The target is the transcription factor Pcc1 from Ascoidea rubescens DSM 1968.

Target sequence: MSFTSSLTLNIPFQLQNQASIALKTLSVDPILRPDDAKVSYLISYISNCHYLHIDLYAISDRVLRVLANNIIASLKTIVECFDEF

Starting antibody Fv, with heavy (HC) and light (LC) chains each numbered sequentially: VH: DVQLQESGPSLVKPSQTLSLTCSVTGDSITNNFWSWIRKFPGNRLEYMGYVLLEGLGYYNPSLKSRISITRDTSKNQYYLDLNSVTTEDTATYYCANSFLLYWGQGTLVTVSA VL: DIVLTQSPATLSVTPGNSVSLSCRASQSIGRRLHWYQQKSHESPRLLIKYASNLESGIPSRFSGSGSGTDFTLSINSVETEDFGMYFCQQNYLFLFTFGGGTKLEIK

Predicted starting complex, target first:
């Protein structure tokens, strides 16, 4: 299977545990059609900021757009939970 | 090093479309999202919007029906189109990366008859 | 929309003195408030991210504080190179807005 569409998201967090919680929360939802898309996650520390790196791959731009939109929606919810504190 | 460079016309007539190009080196435009910002006379900054994918991004509501931000990954460029300009769109236009760490040098666009 | 209100609009200071610049958000944005400096004929430069995290290469005389709705940028012992415009910016929930700016000028 060839993934012809890709996107990388680099999401900054002030604290490492925030990035870790975000990674764990996003990872709970399995890819519905693993032949159609793939997501991978990595956390790094760059310029005094913790980043969650999210690599998205898909068989088409349409599939990639749906995947990215779902991840962004989840990130908005996760960020809202952190910012209540 | 990441570098961004704006290019396009410096003078646009009212009712026309303002079209600008941002050329990116040192990073891929497939990484994160890419922004357009403008600075009006009087030093006010306005965040115009960003593109993540074709059909996925954000446009400032004040511009929503007039603005389009698109990209060409093969050229590592992204674009601003602002329709139906008026003299109130006269500003210095900047492209910038997703968290506004790297900015272009800016290009002044004057809208006048 | 989240509105950022900066005050004062203009701040006159003698080099060597310290100053504080205010940014107030119309609703809580946690710590997702960032500070930029813009000198004449230059592009904006990021100083502080996430309210208090000093960007690499920025002098330690700059510091930030606050969370929720009230944020402060402090410059300890202002130098002549510090004069210019200062903007706060928020990116809460991928919505980006700038404050109106504070002009720091020589007294």
């Amino acid at each position: 299977m060839s993934f012809t569409s890709s996107l990388t998201l680099n999401i900054p967090f002030q604290l490492q545990n925030q990035a870790s919680i975000a990674l764990k929360t996003l990872s709970v939802d399995p890819i519905l059609r693993p032949d159609d898309a793939k997501v991978s996650y990595l956390i790094s520390y760059i310029s005094n900021c913790h980043y969650l790196h999210i690599d998205l791959y898909a068989i088409s731009d349409r599939v990639l757009r749906v995947l990215a939109n779902n991840i962004i929606a989840s990130l908005k919810t996760i960020v809202e939970c952190f910012d209540e504190f | 090093d990441v570098q961004l460079q704006e290019s396009g016309p410096s003078l646009v007539k009212p009712s026309q479309t303002l079209s600008l190009t941002c050329s990116v080196t040192g990073d891929s435009i497939t990484n994160n999202f890419w922004s357009w910002i403008r600075k009006f006379p009087g030093n006010r900054l306005e965040y115009m919007g960003y593109v993540l994918l074709e059909g996925l991004g954000y446009y400032n509501p004040s511009l929503k029906s007039r603005i389009s931000i698109t990209r060409d990954t093969s050229k590592n460029q992204y674009y601003l189109d602002l329709n139906s300009v008026t003299t109130e769109d006269t500003a210095t236009y900047y492209c910038a990366n997703s968290f506004l760490l790297y900015w272009g040098q800016g290009t002044l666009v004057t809208v006048s008859a | 929309d989240i509105v950022l209100t900066q005050s004062p609009a203009t701040l006159s200071v003698t080099p060597g003195n310290s100053v504080s610049l205010s940014c107030r958000a119309s609703q809580s944005i946690g710590r997702r408030l960032h500070w930029y400096q813009q000198k004449s004929h230059e592009s904006p430069r990021l100083l502080i991210k996430y309210a208090s995290n000093l960007e690499s290469g920025i002098p330690s005389r700059f510091s930030g504080s606050g969370s929720g709705t009230d944020f402060t940028l402090s410059i300890n012992s202002v130098e002549t190179e510090d004069f210019g415009m200062y903007f706060c910016q928020q990116n809460y929930l991928f919505l980006f807005t700038f404050g109106g700016g504070t002009k720091l000028e020589i007294k």

Every structure and binding outcome described here comes from computation, and none has been measured.

The replacements HC Leu53Ile, HC Gly55Asn and LC Leu93Lys together are predicted to reduce affinity for the target. In the parent, here the starting antibody, HC Leu53 rests against target Leu7, Leu64 and Arg65, HC Gly55 grazes Arg65, and LC Leu93 lies against target Lys76 and Glu80. The candidate has no reliable pose, so its contacts are unknown and the loss cannot be traced to one replacement.

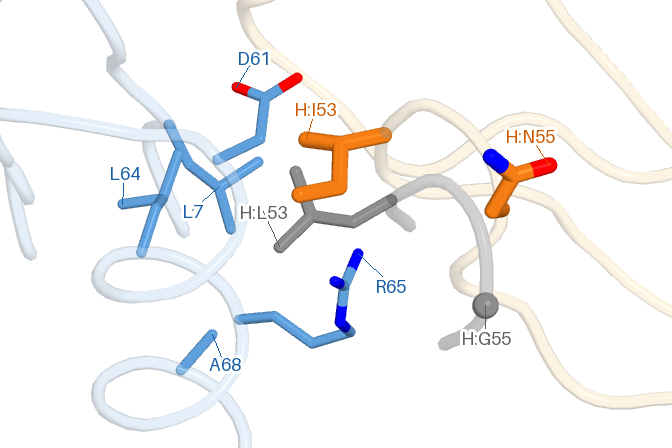
HC Leu53Ile and Gly55Asn are overlaid on the parent's pose near target Leu7, Leu64 and Arg65, with old side chains gray, new ones orange and target residues blue. The close-ups each come from a single predicted structure, whose polar contacts are dashed; the text goes by what most predictions agree on, which may be fewer bonds.

In the LC Leu93Ser variant, the modelled bond with the target is weaker than in the parent. Leucine in this CDR-L3 position covers parts of the helical target residues Lys76 and Glu80, whose side chains have nonpolar stems. Serine may be too short to do the same, although the model finds no dependable pose to confirm it. The starting antibody remains the parent.

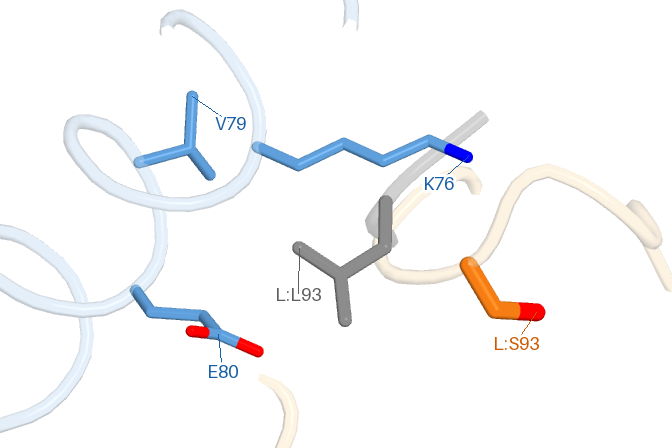
LC Leu93Ser is overlaid on the parent's pose beside target Lys76, Val79 and Glu80.

With HC Tyr58Asp, LC Ile29Arg and LC Gly30Lys, predicted affinity increases. The two original CDR-L1 residues only brush target Asp83. Now LC Arg29 forms a salt bridge with it, while LC Lys30 lies along target Asp83, Glu84 and Phe85 and hydrogen-bonds to their backbone. HC position 58 has no consistent contact before or after.

Long, positive side chains suit this acidic tail of the target, which plausibly explains the gain, though no replacement is tested alone. The gain comes despite a lost hydrogen bond from LC Arg31 to target Gln14, some lost packing, and the approach of HC Glu54 to the like-charged target Asp61. This candidate becomes the parent.

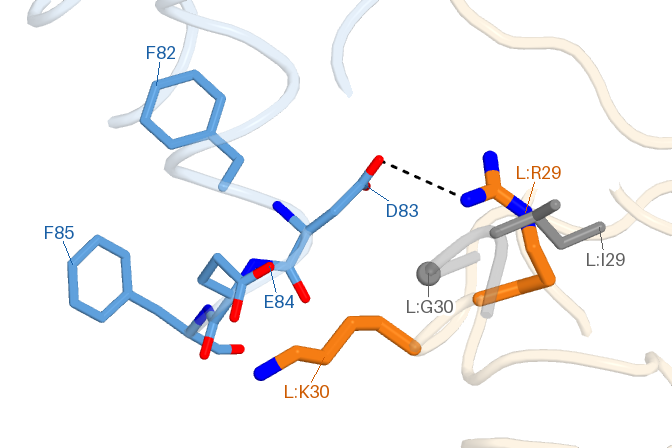
LC Ile29Arg and Gly30Lys are shown with target Phe82, Asp83, Glu84 and Phe85.

The candidate carrying HC Asn31Ala and LC Tyr92Glu is predicted to bind about as tightly as the parent. HC Asn31 touches and hydrogen-bonds to target Thr8, which alanine scarcely reaches. LC Tyr92 leans on target Glu80, and glutamate puts a like charge there instead. Both changes look unfavorable, so the contacts do not explain the even result. Neither is kept.

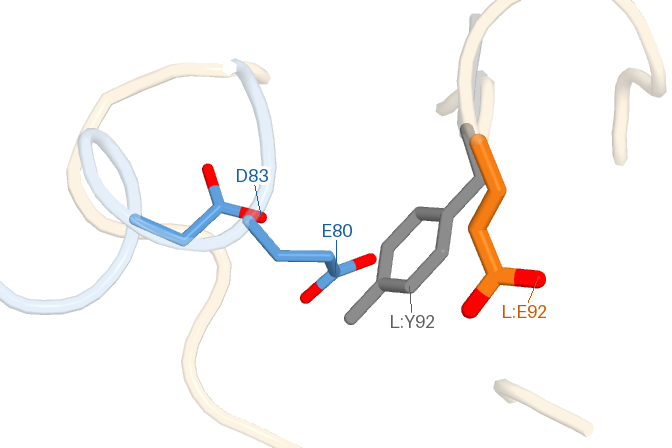
LC Tyr92Glu is shown near target Glu80 and Asp83.

Modelling HC Leu56Thr, LC Arg32Asn and LC Tyr50Leu suggests much poorer binding. In the parent, HC Leu56 lies against target Arg65, and LC Arg32 pairs with target Asp83. LC Tyr50 hydrogen-bonds to the backbone of target Pro12 and Phe13 and nestles against Phe13 and Gln14. The replacements remove a branch of nonpolar surface, a positive charge and an aromatic ring with its hydroxyl. Any of these could matter, and no credible pose emerges to tell them apart.

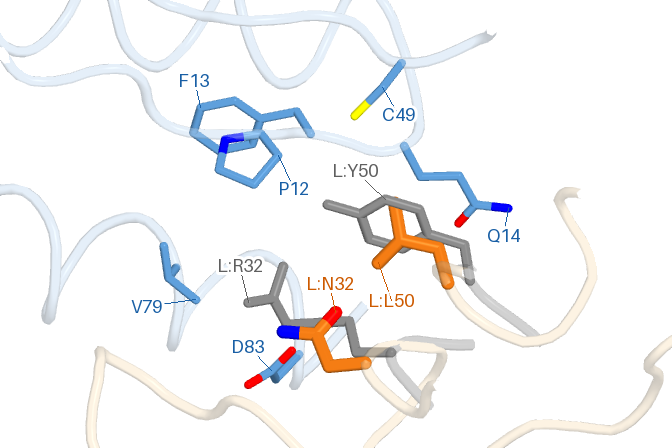
LC Tyr50Leu and Arg32Asn are overlaid on the parent's pose with target Pro12, Phe13, Gln14, Val79 and Asp83.

The HC Leu52His replacement is predicted to reduce affinity sharply. This CDR-H2 leucine sits against Leu7 and Leu9 on a target strand, a match of one aliphatic surface to another. Histidine brings a flat, polar ring to a patch whose side chains offer it no hydrogen-bonding partner. That mismatch is a likely cause, though the candidate's placement is uncertain.

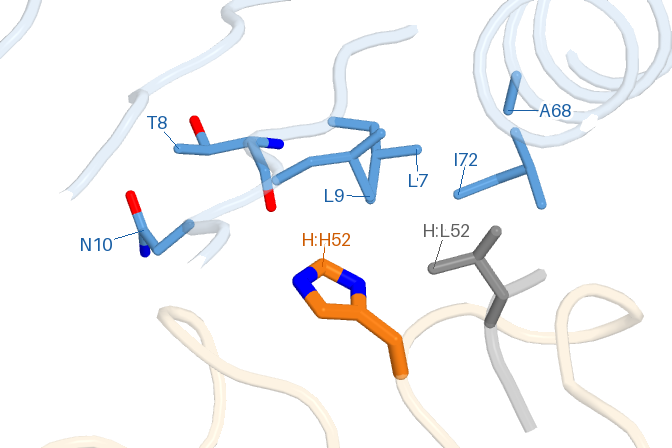
HC Leu52His is shown among target Leu7, Leu9, Ala68 and Ile72.

In the variant with HC Leu52Asn and LC Tyr92Arg, the computed bond with the target is far weaker than in the parent. Asparagine is close to leucine in size, but its amide is poorly suited to target Leu7 and Leu9. Arginine could in principle pair with target Glu80, where LC Tyr92 rests, yet there is no reliable pose to show this. The result agrees with a need for nonpolar character at HC position 52, without clearing LC Arg92 of a share in the loss.

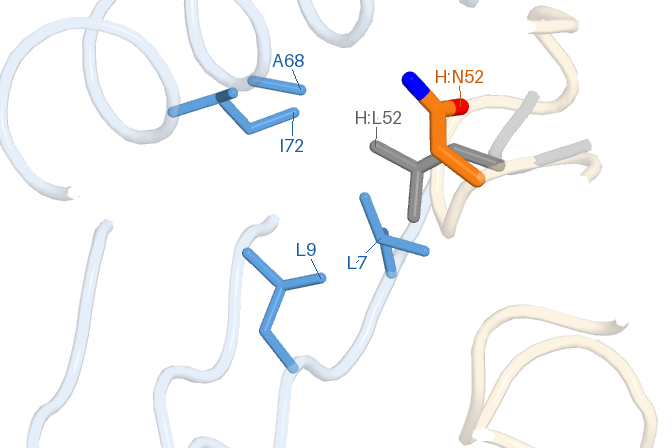
HC Leu52Asn is overlaid on the parent's pose near target Leu7, Leu9, Ala68 and Ile72.

With HC Asn31Ile, affinity for the target is expected to increase. This CDR-H1 position gives up its hydrogen bond to target Thr8 but stays in close contact with that residue. Isoleucine offers more nonpolar surface to the threonine's methyl group, and its branched shape favors an extended backbone, appropriate beside a target strand. The hydrogen bond thus seems dispensable, as the earlier alanine candidate also hints. HC Ile31 joins the parent.

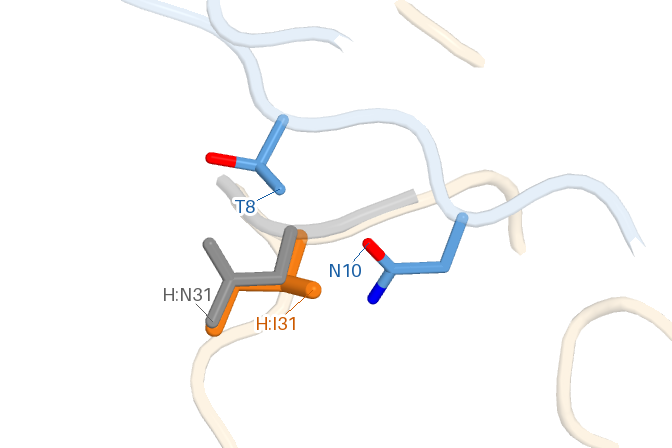
HC Asn31Ile is shown beside target Thr8 and Asn10.

The candidate combining HC Thr30Lys and LC Leu93Ser is predicted to bind more tightly than the parent. HC Thr30 only skims target Leu7 and Thr8 in the parent, whereas HC Lys30 makes a backbone-to-backbone hydrogen bond with Thr8. That bond needs no particular side chain, and threonine makes it in the starting antibody. LC Ser93 keeps leucine's contact with target Lys76 but loses the one with Leu75.

Nearby, LC Arg29 and Arg32 move their salt bridges from target Asp83 to Glu80, LC Phe94 settles against target Lys76, and LC Lys30 releases the backbone of target Phe85. Since LC Leu93Ser alone lowers predicted affinity in the starting antibody, either its effect depends on its surroundings or HC Lys30 outweighs it. Both replacements are carried forward.

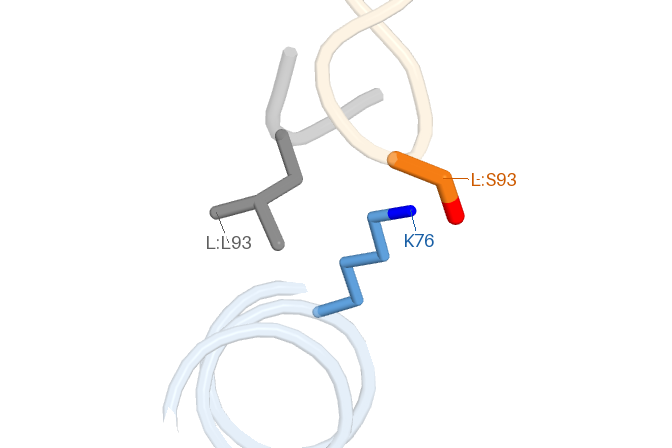
LC Leu93Ser is shown beside target Lys76, with the previous binder overlaid on the new pose.

Modelling HC Phe99Tyr with LC Ala51Val suggests poorer binding. HC Phe99, in CDR-H3, touches target Ile11 and Pro12, while tyrosine retains only Pro12. Its added hydroxyl may keep the ring from seating against this nonpolar pair. LC position 51 has no lasting target contact with either side chain, and the parent stands.

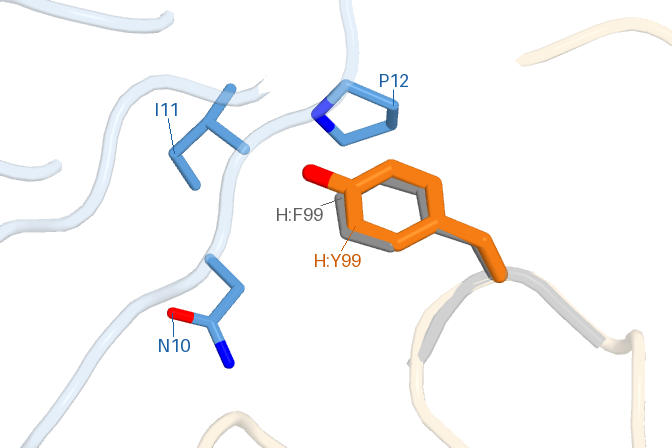
HC Phe99Tyr is shown with target Asn10, Ile11 and Pro12.

The replacements LC Arg32Asn and LC Ser93Leu are predicted to reduce affinity. LC Arg32 lies on target Val79, hydrogen-bonds to its backbone and forms a salt bridge with Glu80. The short, neutral asparagine holds none of these contacts, and LC Arg29 loses its bridge to Glu80 too. Leucine extends LC position 93 from target Lys76 to Val79 and Glu80, while target Ile11 trades HC Phe99 for LC Phe94. The extra packing apparently does not compensate for the lost charge pairs.

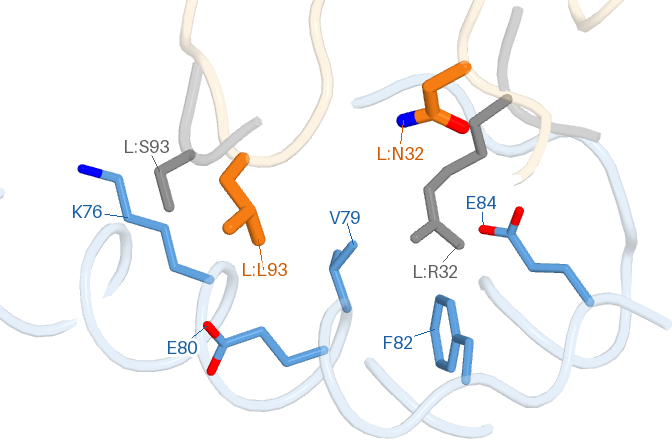
LC Arg32Asn and Ser93Leu are shown near target Lys76, Val79 and Glu80.

In the variant with HC Phe99Tyr, HC Leu101Asp and LC Leu95Phe, the modelled bond with the target is much weaker than in the parent. Tyrosine again keeps target Pro12 and misses Ile11. The other two positions have no stable target contact before or after, so any effect is probably indirect, perhaps through the shape of the CDR3 loops. LC Arg32 gains a bridge to target Asp83 and LC Ser93 a backbone hydrogen bond to Glu80, so the contacts leave the size of the loss unexplained.

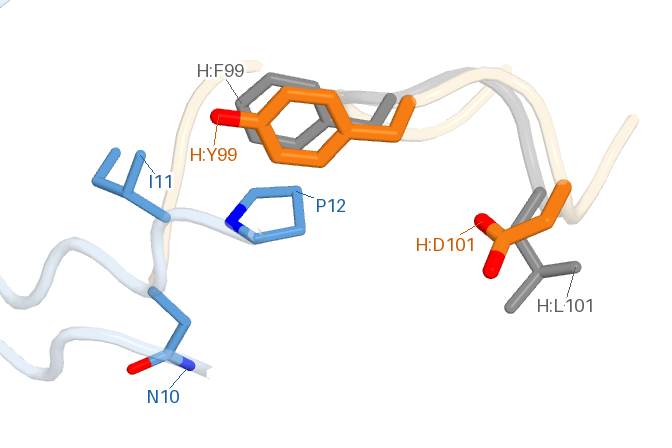
HC Phe99Tyr and Leu101Asp are shown with target Asn10, Ile11 and Pro12.

With HC Phe99Tyr alone, predicted affinity decreases. The contact with target Ile11 disappears once more, and new bridges from LC Arg29 and Arg32 to target Asp83 do not make up for it. One hydroxyl is therefore enough to cost predicted affinity, probably because this site prefers an entirely nonpolar ring.

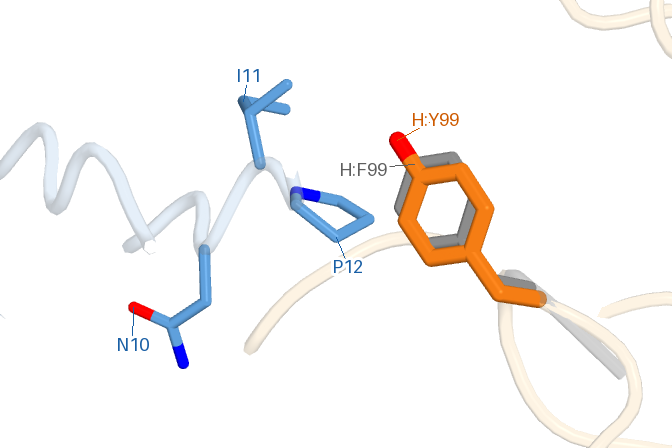
The single replacement HC Phe99Tyr is shown beside target Asn10, Ile11 and Pro12.

The HC Asn32Tyr candidate is predicted to bind far more loosely than the parent. HC Asn32 fastens CDR-H1 to the target strand, pairing backbone to backbone with Thr8, lying against Asn10 and hydrogen-bonding to the Asn10 backbone. A bulky tyrosine is unlikely to reproduce the geometry of the small amide and may push the two backbones apart. This remains an inference, since the candidate cannot be placed with confidence.

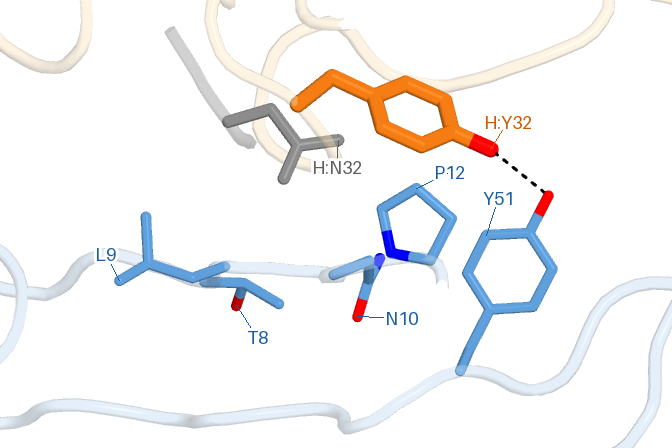
HC Asn32Tyr is shown near target Thr8, Leu9, Asn10 and Pro12.

Modelling HC Leu53Ile with LC Ser93Leu suggests poorer binding. Isoleucine meets the same target residues as leucine, namely Leu7, Leu64 and Arg65, and LC Leu93 adds target Leu75 to its contact with Lys76. The visible losses lie elsewhere. HC Asp58 drops a salt bridge it makes with target Lys76 in the parent, LC Arg29 and Arg32 drop theirs with Glu80, and HC Glu54 nears target Asp61. LC Arg29 and Lys30 regain bonds to the target's tail. Both candidates that restore LC Leu93 disturb pairing with Glu80, which hints that serine leaves room for it, though neither isolates the change.

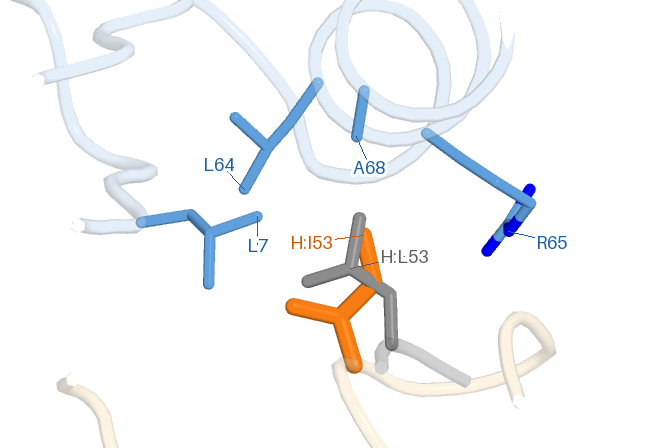
HC Leu53Ile is shown among target Leu7, Leu64, Arg65 and Ala68.

The replacements HC Leu53Phe and HC Leu56Glu are predicted to reduce affinity greatly. In the parent, HC Leu53 fits between target Leu7 on the strand and Leu64 and Arg65 on the helix, while HC Leu56 covers Arg65, Ala68 and Asn69. Phenylalanine may be too large for the first space, and glutamate sacrifices nonpolar cover at the second, despite the nearby arginine. With no trustworthy pose, their effects cannot be separated.

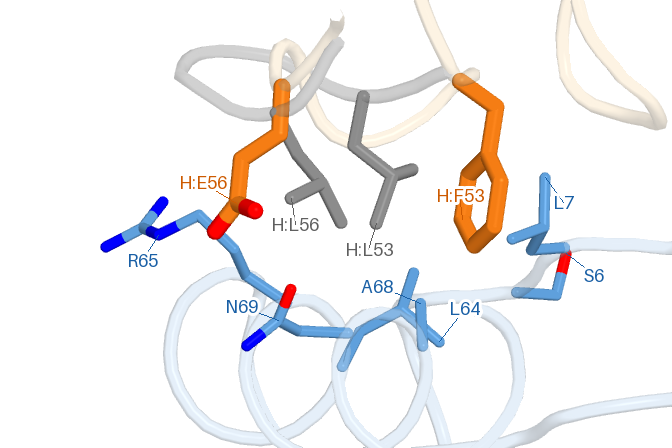
HC Leu53Phe and Leu56Glu are overlaid on the parent's pose with target Leu7, Leu64, Arg65, Ala68 and Asn69.

In the LC Ala51Val variant, the computed bond with the target is about as strong as in the parent. Neither side chain makes a consistent target contact. Elsewhere, LC Arg32 gains a bridge to target Asp83, while HC Glu54 loses its backbone hydrogen bond to target Arg65 and LC Arg31 leaves target Gln14. The even result supports tyrosine as the cause of the earlier loss when this replacement accompanies HC Phe99Tyr. The parent keeps its alanine.

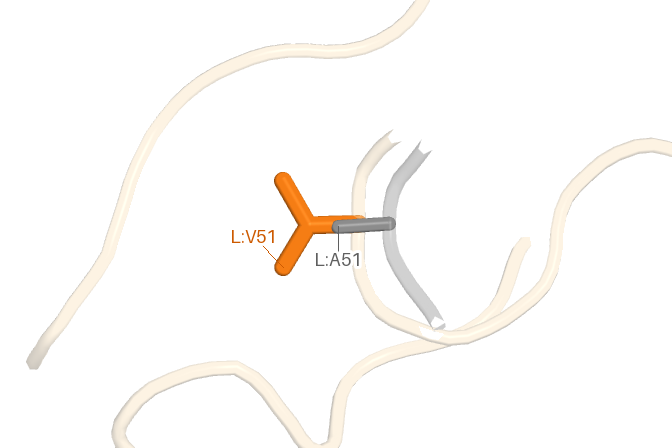
LC Ala51Val is shown with no target residue close enough to be drawn.

The best design overall carries HC Thr30Lys, Asn31Ile and Tyr58Asp with LC Ile29Arg, Gly30Lys and Leu93Ser. Its interface is modelled with confidence, and it is predicted to bind far better than the starting antibody.

Final sequence: VH: DVQLQESGPSLVKPSQTLSLTCSVTGDSIKINFWSWIRKFPGNRLEYMGYVLLEGLGDYNPSLKSRISITRDTSKNQYYLDLNSVTTEDTATYYCANSFLLYWGQGTLVTVSA VL: DIVLTQSPATLSVTPGNSVSLSCRASQSRKRRLHWYQQKSHESPRLLIKYASNLESGIPSRFSGSGSGTDFTLSINSVETEDFGMYFCQQNYSFLFTFGGGTKLEIK

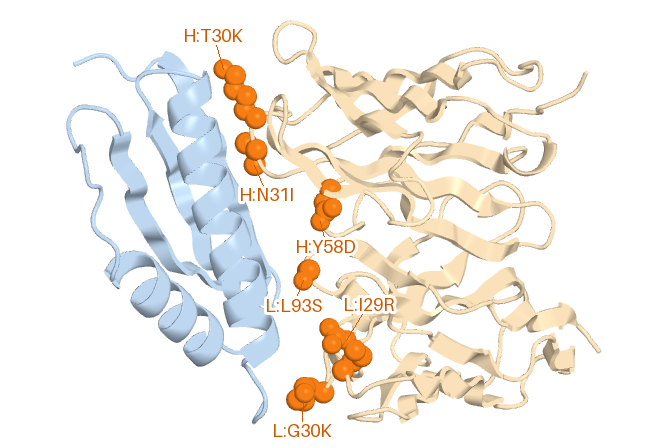
The whole final complex is shown with the target pale blue, the binder pale orange and the side chains that differ from the start as orange spheres.

Along the target strand, the predictions favor backbone pairing with Thr8 from HC positions 30 and 32, a nonpolar isoleucine at HC 31, and the small amide of HC Asn32 beside target Asn10. They favor leucines at HC 52, 53 and 56 over target Leu7 and the helix from Leu64 to Ile72, and phenylalanine at HC 99 against target Ile11 and Pro12. LC Tyr50 beside target Phe13 and Gln14, and LC Phe94 on target Ile72 and Lys76, also carry the modelled interface, although neither is varied alone.

Near target Glu80 and Asp83, the predictions favor long, positive side chains at LC 29, 30 and 32, with HC Asp58 facing target Lys76. Serine at LC 93 appears to suit only this later setting. They disfavor polar residues at HC 52, a hydroxyl on the HC 99 ring and tyrosine at HC 32. On evidence from combined replacements only, they also argue against reshaping HC Leu53 and Leu56 or removing the charge of LC Arg32.